The target is an Asn/Gln amidotransferase domain-containing protein from Sterolibacteriaceae.

Target sequence: MAYSIDSKVGELLDNAAPRAVIDNLMPELATNPQIGMARGMSLKMIAGFSGGKITKEMLAAVNDELQKL

Starting minibinder: DEEEELEDEEELKRPEIRRIARDLRPEIRNARRLKRRVERLARGLSDKKRAKLESILIFIGVEIYFAIKRKRPGLSEKRAAKVAKIFGRIINQ

A model of the two together, with the target as the first chain:
């Protein structure tokens, strides 16, 4: 199964391997009570709406780890 | 760049963005209040607790995006996302 920052965040959080990547690199994401409304969005979309809170460097690091799975 | 300018900016102009901002005035006001409250509360917290609290601000743009789609359902998803990115940047600065 292939994961990337284009995967829906719900898929990333519901599967153990990508969830561990998120918990390590973006621990604030999984604990946010509003994450449920965004489960159908990709991590890339969420980062775009974040006003720079999720940086391009953070996205690249996450994507690199996701693609190793 | 020139290709990016031709694709997006010619179809969604500054006056339209201002009109959308007016339509979303209550949502933007609430988001600014939330940002101020989050930042005030975060000042006295450990780095871990501060990051958790401030993560609320990540989703302000998501909520703005859905508000745009509700109030302007004829606006394309691409255009709504562009406006939400602009508002999220402004609010979180």
């Amino acid at each position: 199964m292939a994961y990337s920052i284009d995967s829906k965040v719900g898929e990333l959080l519901d599967n153990a391997a990508p969830r561990a990547v998120i918990d390590n690199l973006m621990p604030e994401l999984a604990t946010n009570p509003q994450i449920g409304m965004a489960r159908g969005m990709s991590l890339k979309m969420i980062a775009g709406f974040s006003g720079g809170k999720i940086t391009k460097e953070m996205l690249a690091a996450v994507n690199d780890e996701l693609q190793k799975l | 760049d020139e290709e990016e300018e031709l694709e997006d900016e010619e179809e969604l102009k500054r006056p339209e963005i201002r009109r959308i901002a007016r339509d979303l005035r209550p949502e933007i006001r609430n988001a600014r209040r939330l940002k101020r409250r989050v930042e005030r509360l975060a000042r006295g917290l450990s780095d871990k607790k501060r990051a958790k609290l401030e993560s609320i601000l990540i989703f302000i743009g998501v909520e703005i995006y859905f508000a745009i789609k509700r109030k302007r359902p004829g606006l394309s998803e691409k255009r709504a996302a562009k406006v939400a990115k602009i508002f999220g940047r402004i609010i979180n600065q």

All structures here are computer models, and the effects on binding are predicted from them rather than measured.

In simulations of the complex, the variant with binder Glu63 to Arg is predicted to bind about as favorably as the starting design, which remains the incumbent. Either side chain, projecting from helix 3, hydrogen bonds to target Gln34 and rests against target Met37. The glutamine amide can both donate and accept hydrogen bonds, which may explain why reversing its partner's charge matters so little.

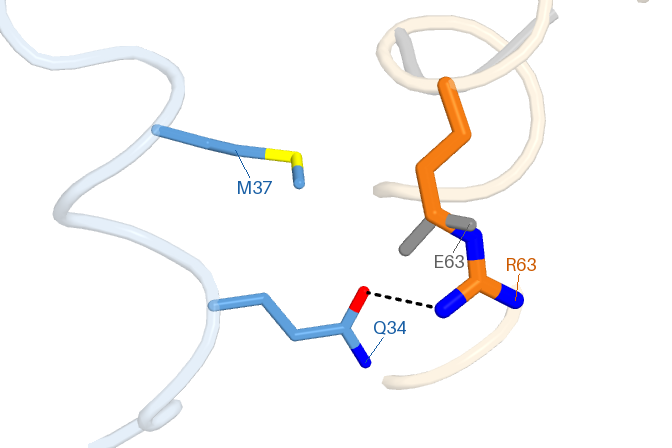
Glu63 to Arg, with the old side chain in gray, the new one in orange, and target Gln34 and Met37 in blue. Only one of the repeated predictions is pictured each time, with dashes for its possible hydrogen bonds; the description keeps to bonds found in a majority of the models.

In the computational screen, Glu63 to Asp is predicted to leave binding essentially unchanged, and the incumbent stays. Shorter by one methylene, aspartate keeps no steady contact with target Gln34 or Met37, and binder Phe59 also loses touch with target Ala38. The hydrogen bond at position 63 therefore appears dispensable.

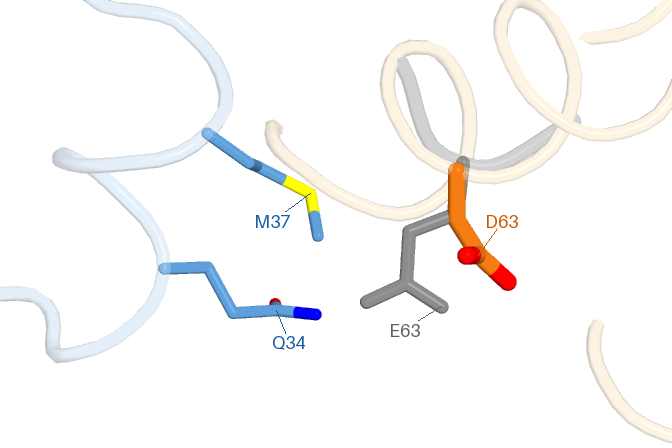
Glu63 to Asp, beside target Gln34 and Met37.

If the binder is edited by Phe59 to Leu, it is expected to bind less strongly. The phenylalanine, on helix 3, lies among target Leu29, Asn32, Gln34, Ile35 and Ala38. Leucine no longer reaches Leu29 or Ala38, and hydrogen bonds from binder Ser55 to target Asn32 and from binder Glu63 to target Gln34 disappear. The ring probably fills this site more completely and steadies its polar neighbors. Phe59 stays.

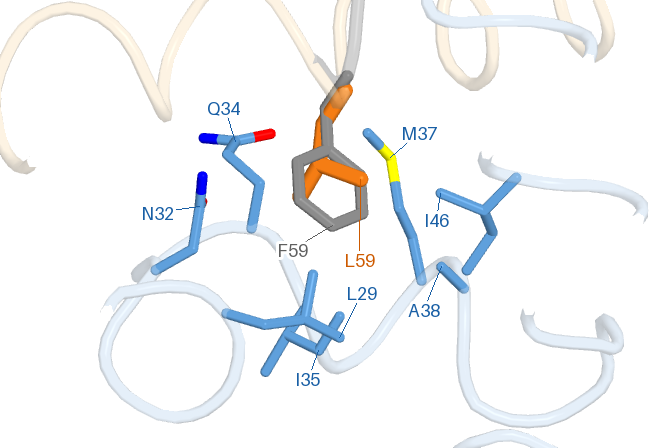
Phe59 to Leu, among target residues including Leu29, Asn32, Gln34, Ile35 and Ala38.

Once Ile58 to Val and Tyr65 to Gln are introduced together, the predicted interaction weakens sharply. In the incumbent's helix 3, Ile58 meets target Ile54, while Tyr65 lies against target Met41 and Phe49. The variant cannot be placed reliably on the target, so its contacts are unknown. Both swaps remove nonpolar surface, a plausible cause, but their effects cannot be separated. Neither is kept.

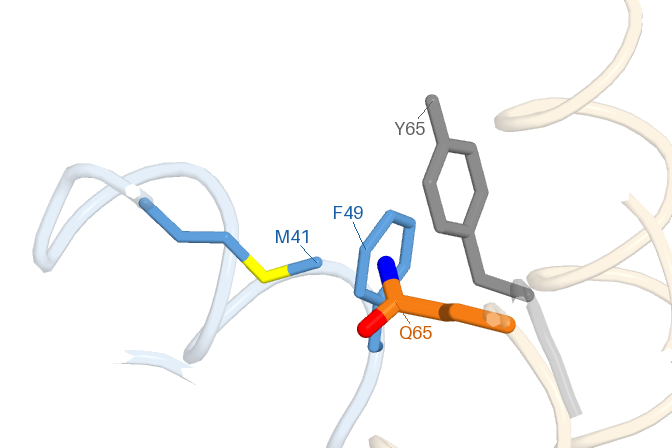
Tyr65 to Gln near target Met41 and Phe49, with the variant laid onto the incumbent's pose.

Modelled binding under Val62 to Ile is greatly impaired, and the valine is retained. From helix 3 it sits against target Met37, Met41 and Phe49. Isoleucine keeps these partners and adds target Ile46, while binder Ile58 gains target Ser50. However, the backbone hydrogen bond between binder Ser55 and target Asn32 is lost, as is the bond from binder Glu63 to target Gln34. The site may already be full, so that even one extra carbon shifts the helix. Added contacts need not mean a better fit.

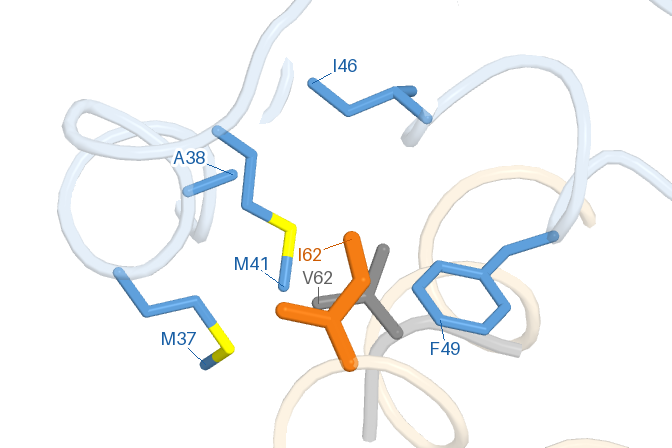
Val62 to Ile, among target Met37, Ala38, Met41, Ile46 and Phe49.

Pairing Phe66 to Tyr with Arg89 to His leaves predicted binding about the same. On helix 3, Phe66 touches target Met37 and Met41; tyrosine keeps Met41 and exchanges the Met37 packing for a hydrogen bond to that residue's backbone. On helix 4, histidine settles against target Gly51, which arginine only grazes. These new contacts bring no net advantage, and the pair is set aside.

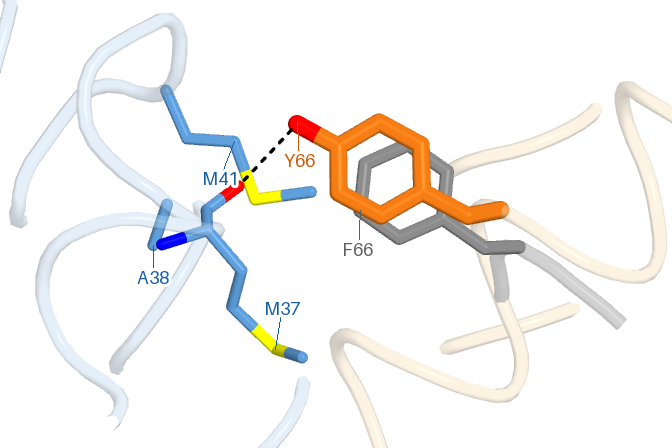
Phe66 to Tyr, beside target Met37, Ala38 and Met41.

In simulations of the complex, the Ile56 to Leu variant is predicted to bind more favorably than the incumbent and takes its place. Isoleucine at this helix 3 position only brushes target Asn32, whereas leucine rests against target Pro33. The two side chains are isomers, so the gain probably comes from shape: moving the branch one carbon outward may bring a methyl group within reach of the nonpolar proline ring.

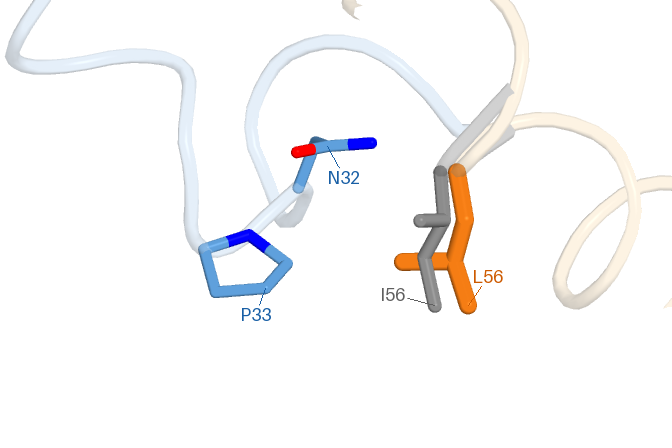
Ile56 to Leu, beside target Asn32 and Pro33.

In the screen, Val62 to Lys is predicted to weaken binding severely. Where valine nestles among target Met37, Met41 and Phe49, the lysine variant has no dependable bound arrangement. A long, charged side chain would presumably crowd this nonpolar site and shed water without finding a countercharge. Together with the isoleucine result, this suggests a strict limit on size, and Val62 stays.

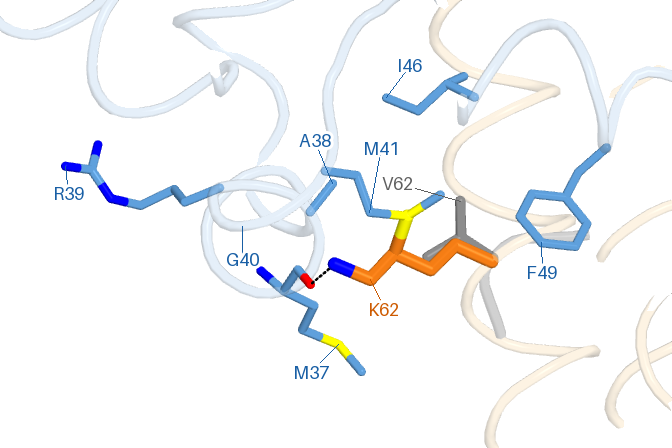
Val62 to Lys, with nearby target residues including Met37, Met41, Ile46 and Phe49.

If the binder takes the swap Glu63 to Phe, it is expected to bind less strongly, so the glutamate remains. Its hydrogen bond to target Gln34 and its packing against target Gln34 and Met37 give way to a glancing touch on Met37. Elsewhere, binder Ile58 and Tyr65 gain target Lys53 and Met45, respectively, while binder Asn92 loses its hydrogen bond to the backbone of target Ser50. Since aspartate gives up the Gln34 bond harmlessly, the likelier trouble is a rigid, nonpolar ring at a position better suited to polar groups.

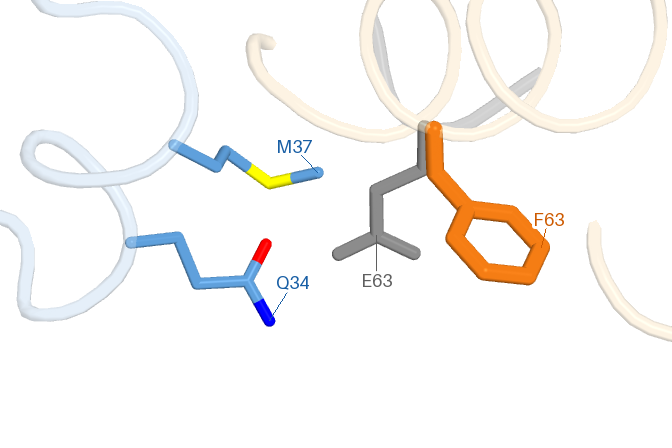
Glu63 to Phe, beside target Gln34 and Met37.

Once Gly88 to Ala is introduced, the computed interaction strengthens, and Ala88 joins Leu56 in the incumbent. Both glycine and alanine only skim target Phe49 and Gly51, so the contacts do not explain the gain. Alanine favors helical structure much more than glycine does, and it may steady helix 4 while adding very little bulk.

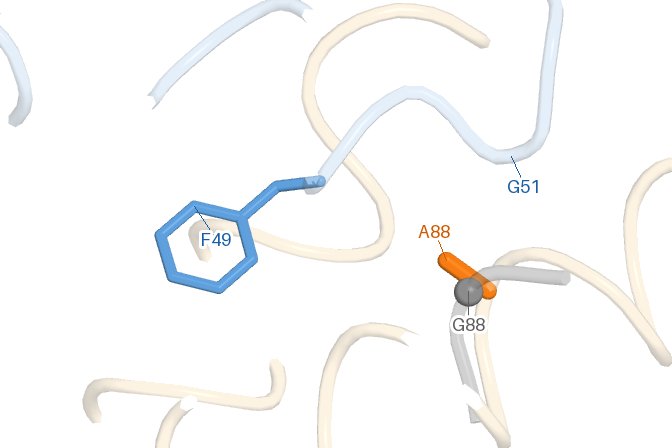
Gly88 to Ala, near target Phe49 and Gly51.

Predicted binding under Leu34 to Phe is impaired, and the swap is dropped. Neither residue at this position in the binder's helix 2 makes steady contact with the target. Even so, the backbone hydrogen bond between binder Gly61 and target Phe49 is lost, along with the bond from binder Asn92 to target Ser50, while binder Arg89 gains contact with target Gly51. The larger ring may alter how the binder's helices fit together, passing the disturbance on to the interface.

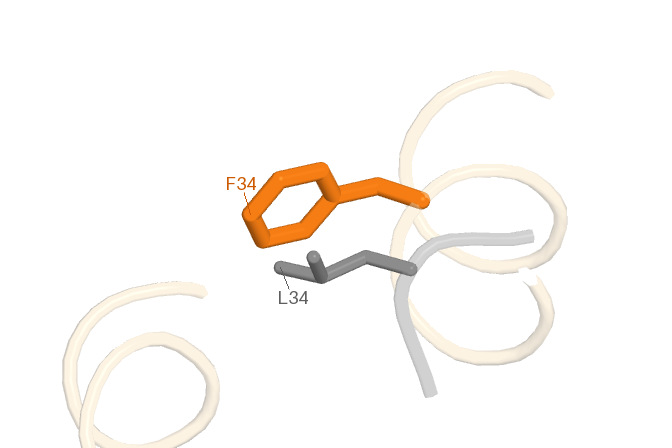
Leu34 to Phe in the binder, with no target residue close enough to be drawn.

Ala88 to Tyr greatly weakens modelled binding. Locally the tyrosine looks productive, replacing alanine's faint contacts with packing against target Phe49 and Ser50 and a hydrogen bond to the Phe49 backbone. Binder Val62 and Tyr65 also gain target Ala38 and Met45, respectively. Yet the early part of helix 3 loses its hold: binder Lys52 leaves target Glu28, binder Leu57 leaves target Lys53, and binder Ser55 loses its backbone hydrogen bond with target Asn32. The ring seems to act as a wedge, and Ala88 is retained.

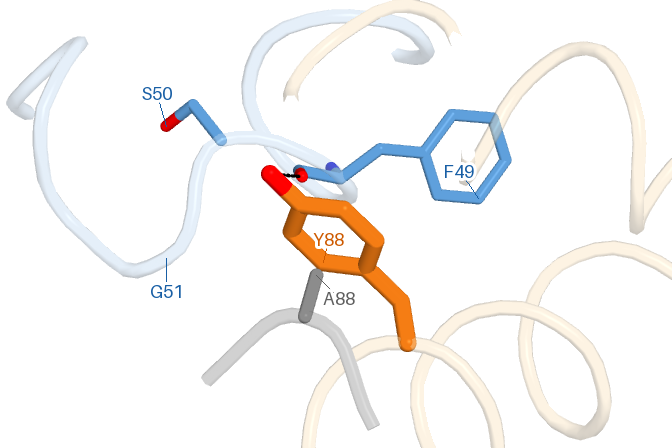
Ala88 to Tyr, beside target Phe49, Ser50 and Gly51.

In simulations, the Leu6 to Ala variant is predicted to bind about as favorably as the incumbent and is not adopted. Position 6 lies in helix 1, where neither side chain has a lasting contact with the target. The interface appears not to depend on this leucine's bulk.

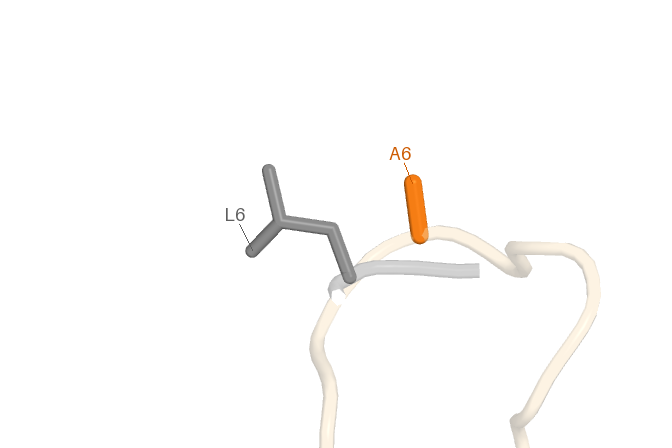
Leu6 to Ala, with the old binder laid onto the new pose and no target residue near enough to show.

In the screen, Leu34 to Phe combined with Gln93 to Asn is predicted to weaken binding, and neither swap is kept. Position 34 in helix 2 and position 93 at the binder's C-terminus lack steady target contacts before and after, so the contacts offer no explanation. The result agrees with that of Leu34 to Phe alone, making the phenylalanine the likelier cause.

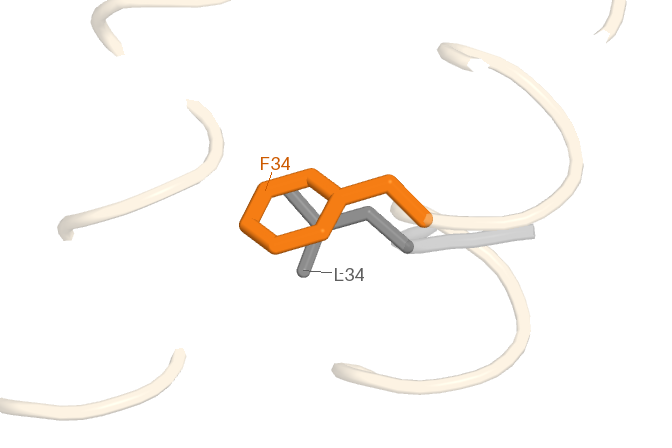
Leu34 to Phe in the paired variant, with no target residue within drawing distance.

If the binder receives both Asn92 to Val and Gln93 to Asn, it is expected to bind about as strongly as before, and the incumbent stands. At the end of helix 4, valine keeps the asparagine's contacts with target Gly51 and Lys53 but gives up its hydrogen bond to the backbone of target Ser50. The new Asn93 bonds to the backbone of target Gly51, where glutamine has no steady partner. Binder Glu54 gains a salt bridge with target Lys53, and binder Glu63 loses its bond to target Gln34. The gains and losses may roughly cancel.

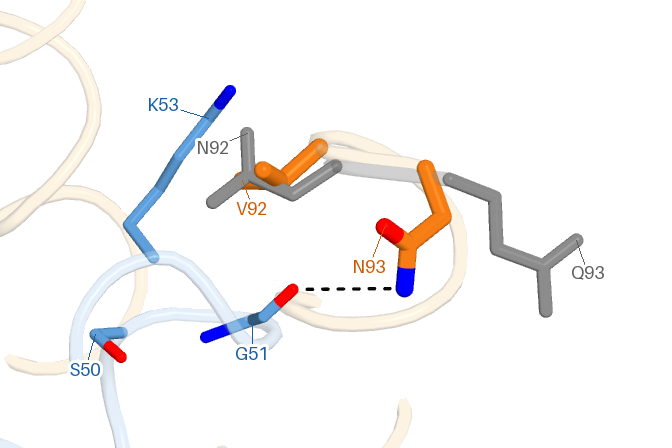
Asn92 to Val and Gln93 to Asn, near target Ser50, Gly51 and Lys53.

Once Phe66 to Met and Lys85 to Pro are introduced, the predicted interaction weakens greatly, and both are discarded. Methionine keeps target Met41 but loses target Met37; proline keeps target Phe49 but loses target Gly48. Binder Lys52 also parts from target Glu28, and binder Asn92 from target Ser50 and Lys53. Proline lacks the amide hydrogen that a helix needs and could distort helix 4, although its effect cannot be separated from the loss of the ring at position 66.

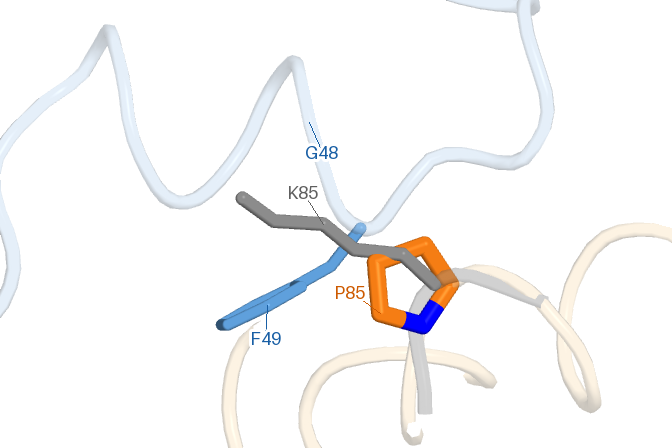
Lys85 to Pro, beside target Gly48 and Phe49.

Computed binding under Ser55 to Lys is impaired. The serine, on helix 3, touches target Glu28 and makes a backbone hydrogen bond with target Asn32. Lysine still touches Glu28, but no salt bridge appears despite their opposite charges, and the Asn32 bond is lost. Binder Leu56 also leaves target Pro33, though binder Glu63 gains packing against target Gln34. A small residue probably lets this stretch of helix approach more closely, and Ser55 stays.

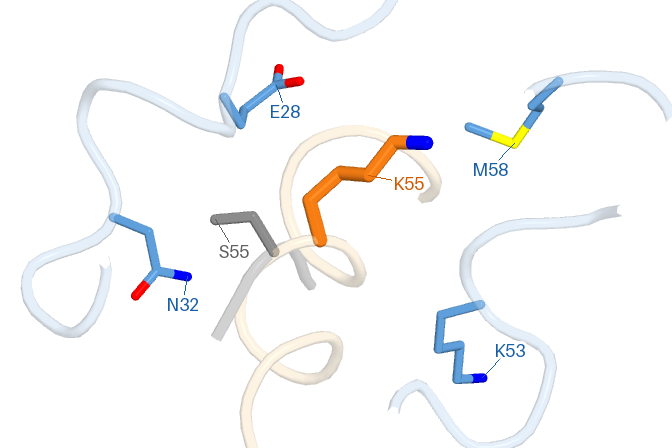
Ser55 to Lys, with target Glu28, Asn32, Lys53 and Met58.

Asp1 to Ser together with Asn92 to Val strengthens predicted binding, and both enter the incumbent. The binder's first residue has no steady target contact in either form. Val92 again lies against target Gly51 and Lys53 without the hydrogen bond to target Ser50, and it may suit the nonpolar stem of that lysine. However, the same swap brings no gain when paired with Gln93 to Asn, and the contacts do not settle why this pair fares better. Neither swap can take the credit alone.

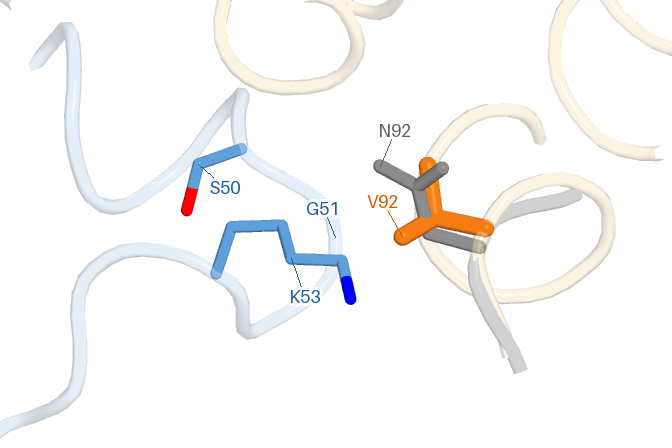
Asn92 to Val, near target Ser50, Gly51 and Lys53.

In simulations of the complex, the Lys85 to Met variant is predicted to bind about as favorably as the incumbent, which is retained. Both side chains reach from helix 4 to target Gly48 and Phe49. The lysine thus seems to contribute through its hydrocarbon chain, which methionine can imitate, with little help from its charge.

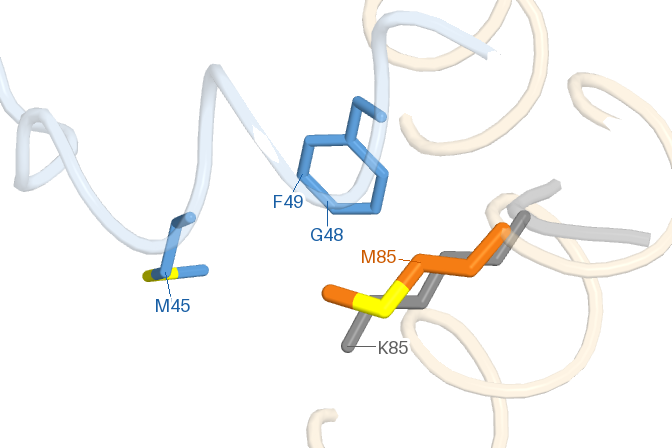
Lys85 to Met, beside target Met45, Gly48 and Phe49.

The best design overall carries Asp1 to Ser, Ile56 to Leu, Gly88 to Ala and Asn92 to Val. It is predicted to bind far more favorably than the starting design, and its interface is modelled with confidence.

Final sequence: SEEEELEDEEELKRPEIRRIARDLRPEIRNARRLKRRVERLARGLSDKKRAKLESLLIFIGVEIYFAIKRKRPGLSEKRAAKVAKIFARIIVQ

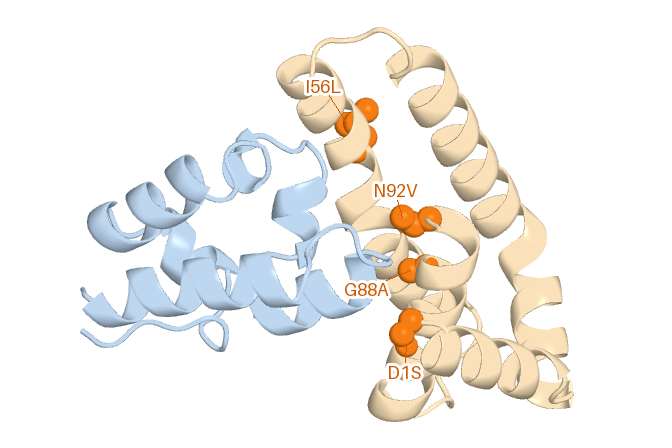
The whole final complex, with the target in pale blue, the binder in pale orange and the side chains that differ from the start as orange spheres.

The predictions favor a binder that lays a closely fitted nonpolar face across target Leu29, Ile35, Met37, Met41 and Phe49. Helix 3 carries most of it, with an aromatic ring at Phe59 and a compact side chain at Val62. Binder Ile58, Tyr65 and Phe66 extend this face, though their separate contributions are unresolved, and leucine is preferred to isoleucine at position 56. Small residues accompany the backbone hydrogen bonds, from binder Ser55 to target Asn32 and from binder Gly61 to target Phe49. Binder position 63 accepts polar side chains of either charge.

On helix 4, binder Ala81, Ala84 and Lys85 gather around target Phe49. The models accept lysine or methionine at position 85, prefer alanine at 88, and favor valine at 92 in the company of Ser1. They disfavor extra bulk at binder positions 34, 55 and 62, leucine at 59, and aromatic rings at 63 and 88, and they give reason to avoid proline within helix 4. Above all, they argue against enlarging a side chain for local contacts when doing so loosens the fit of helix 3 around target Glu28 and Asn32.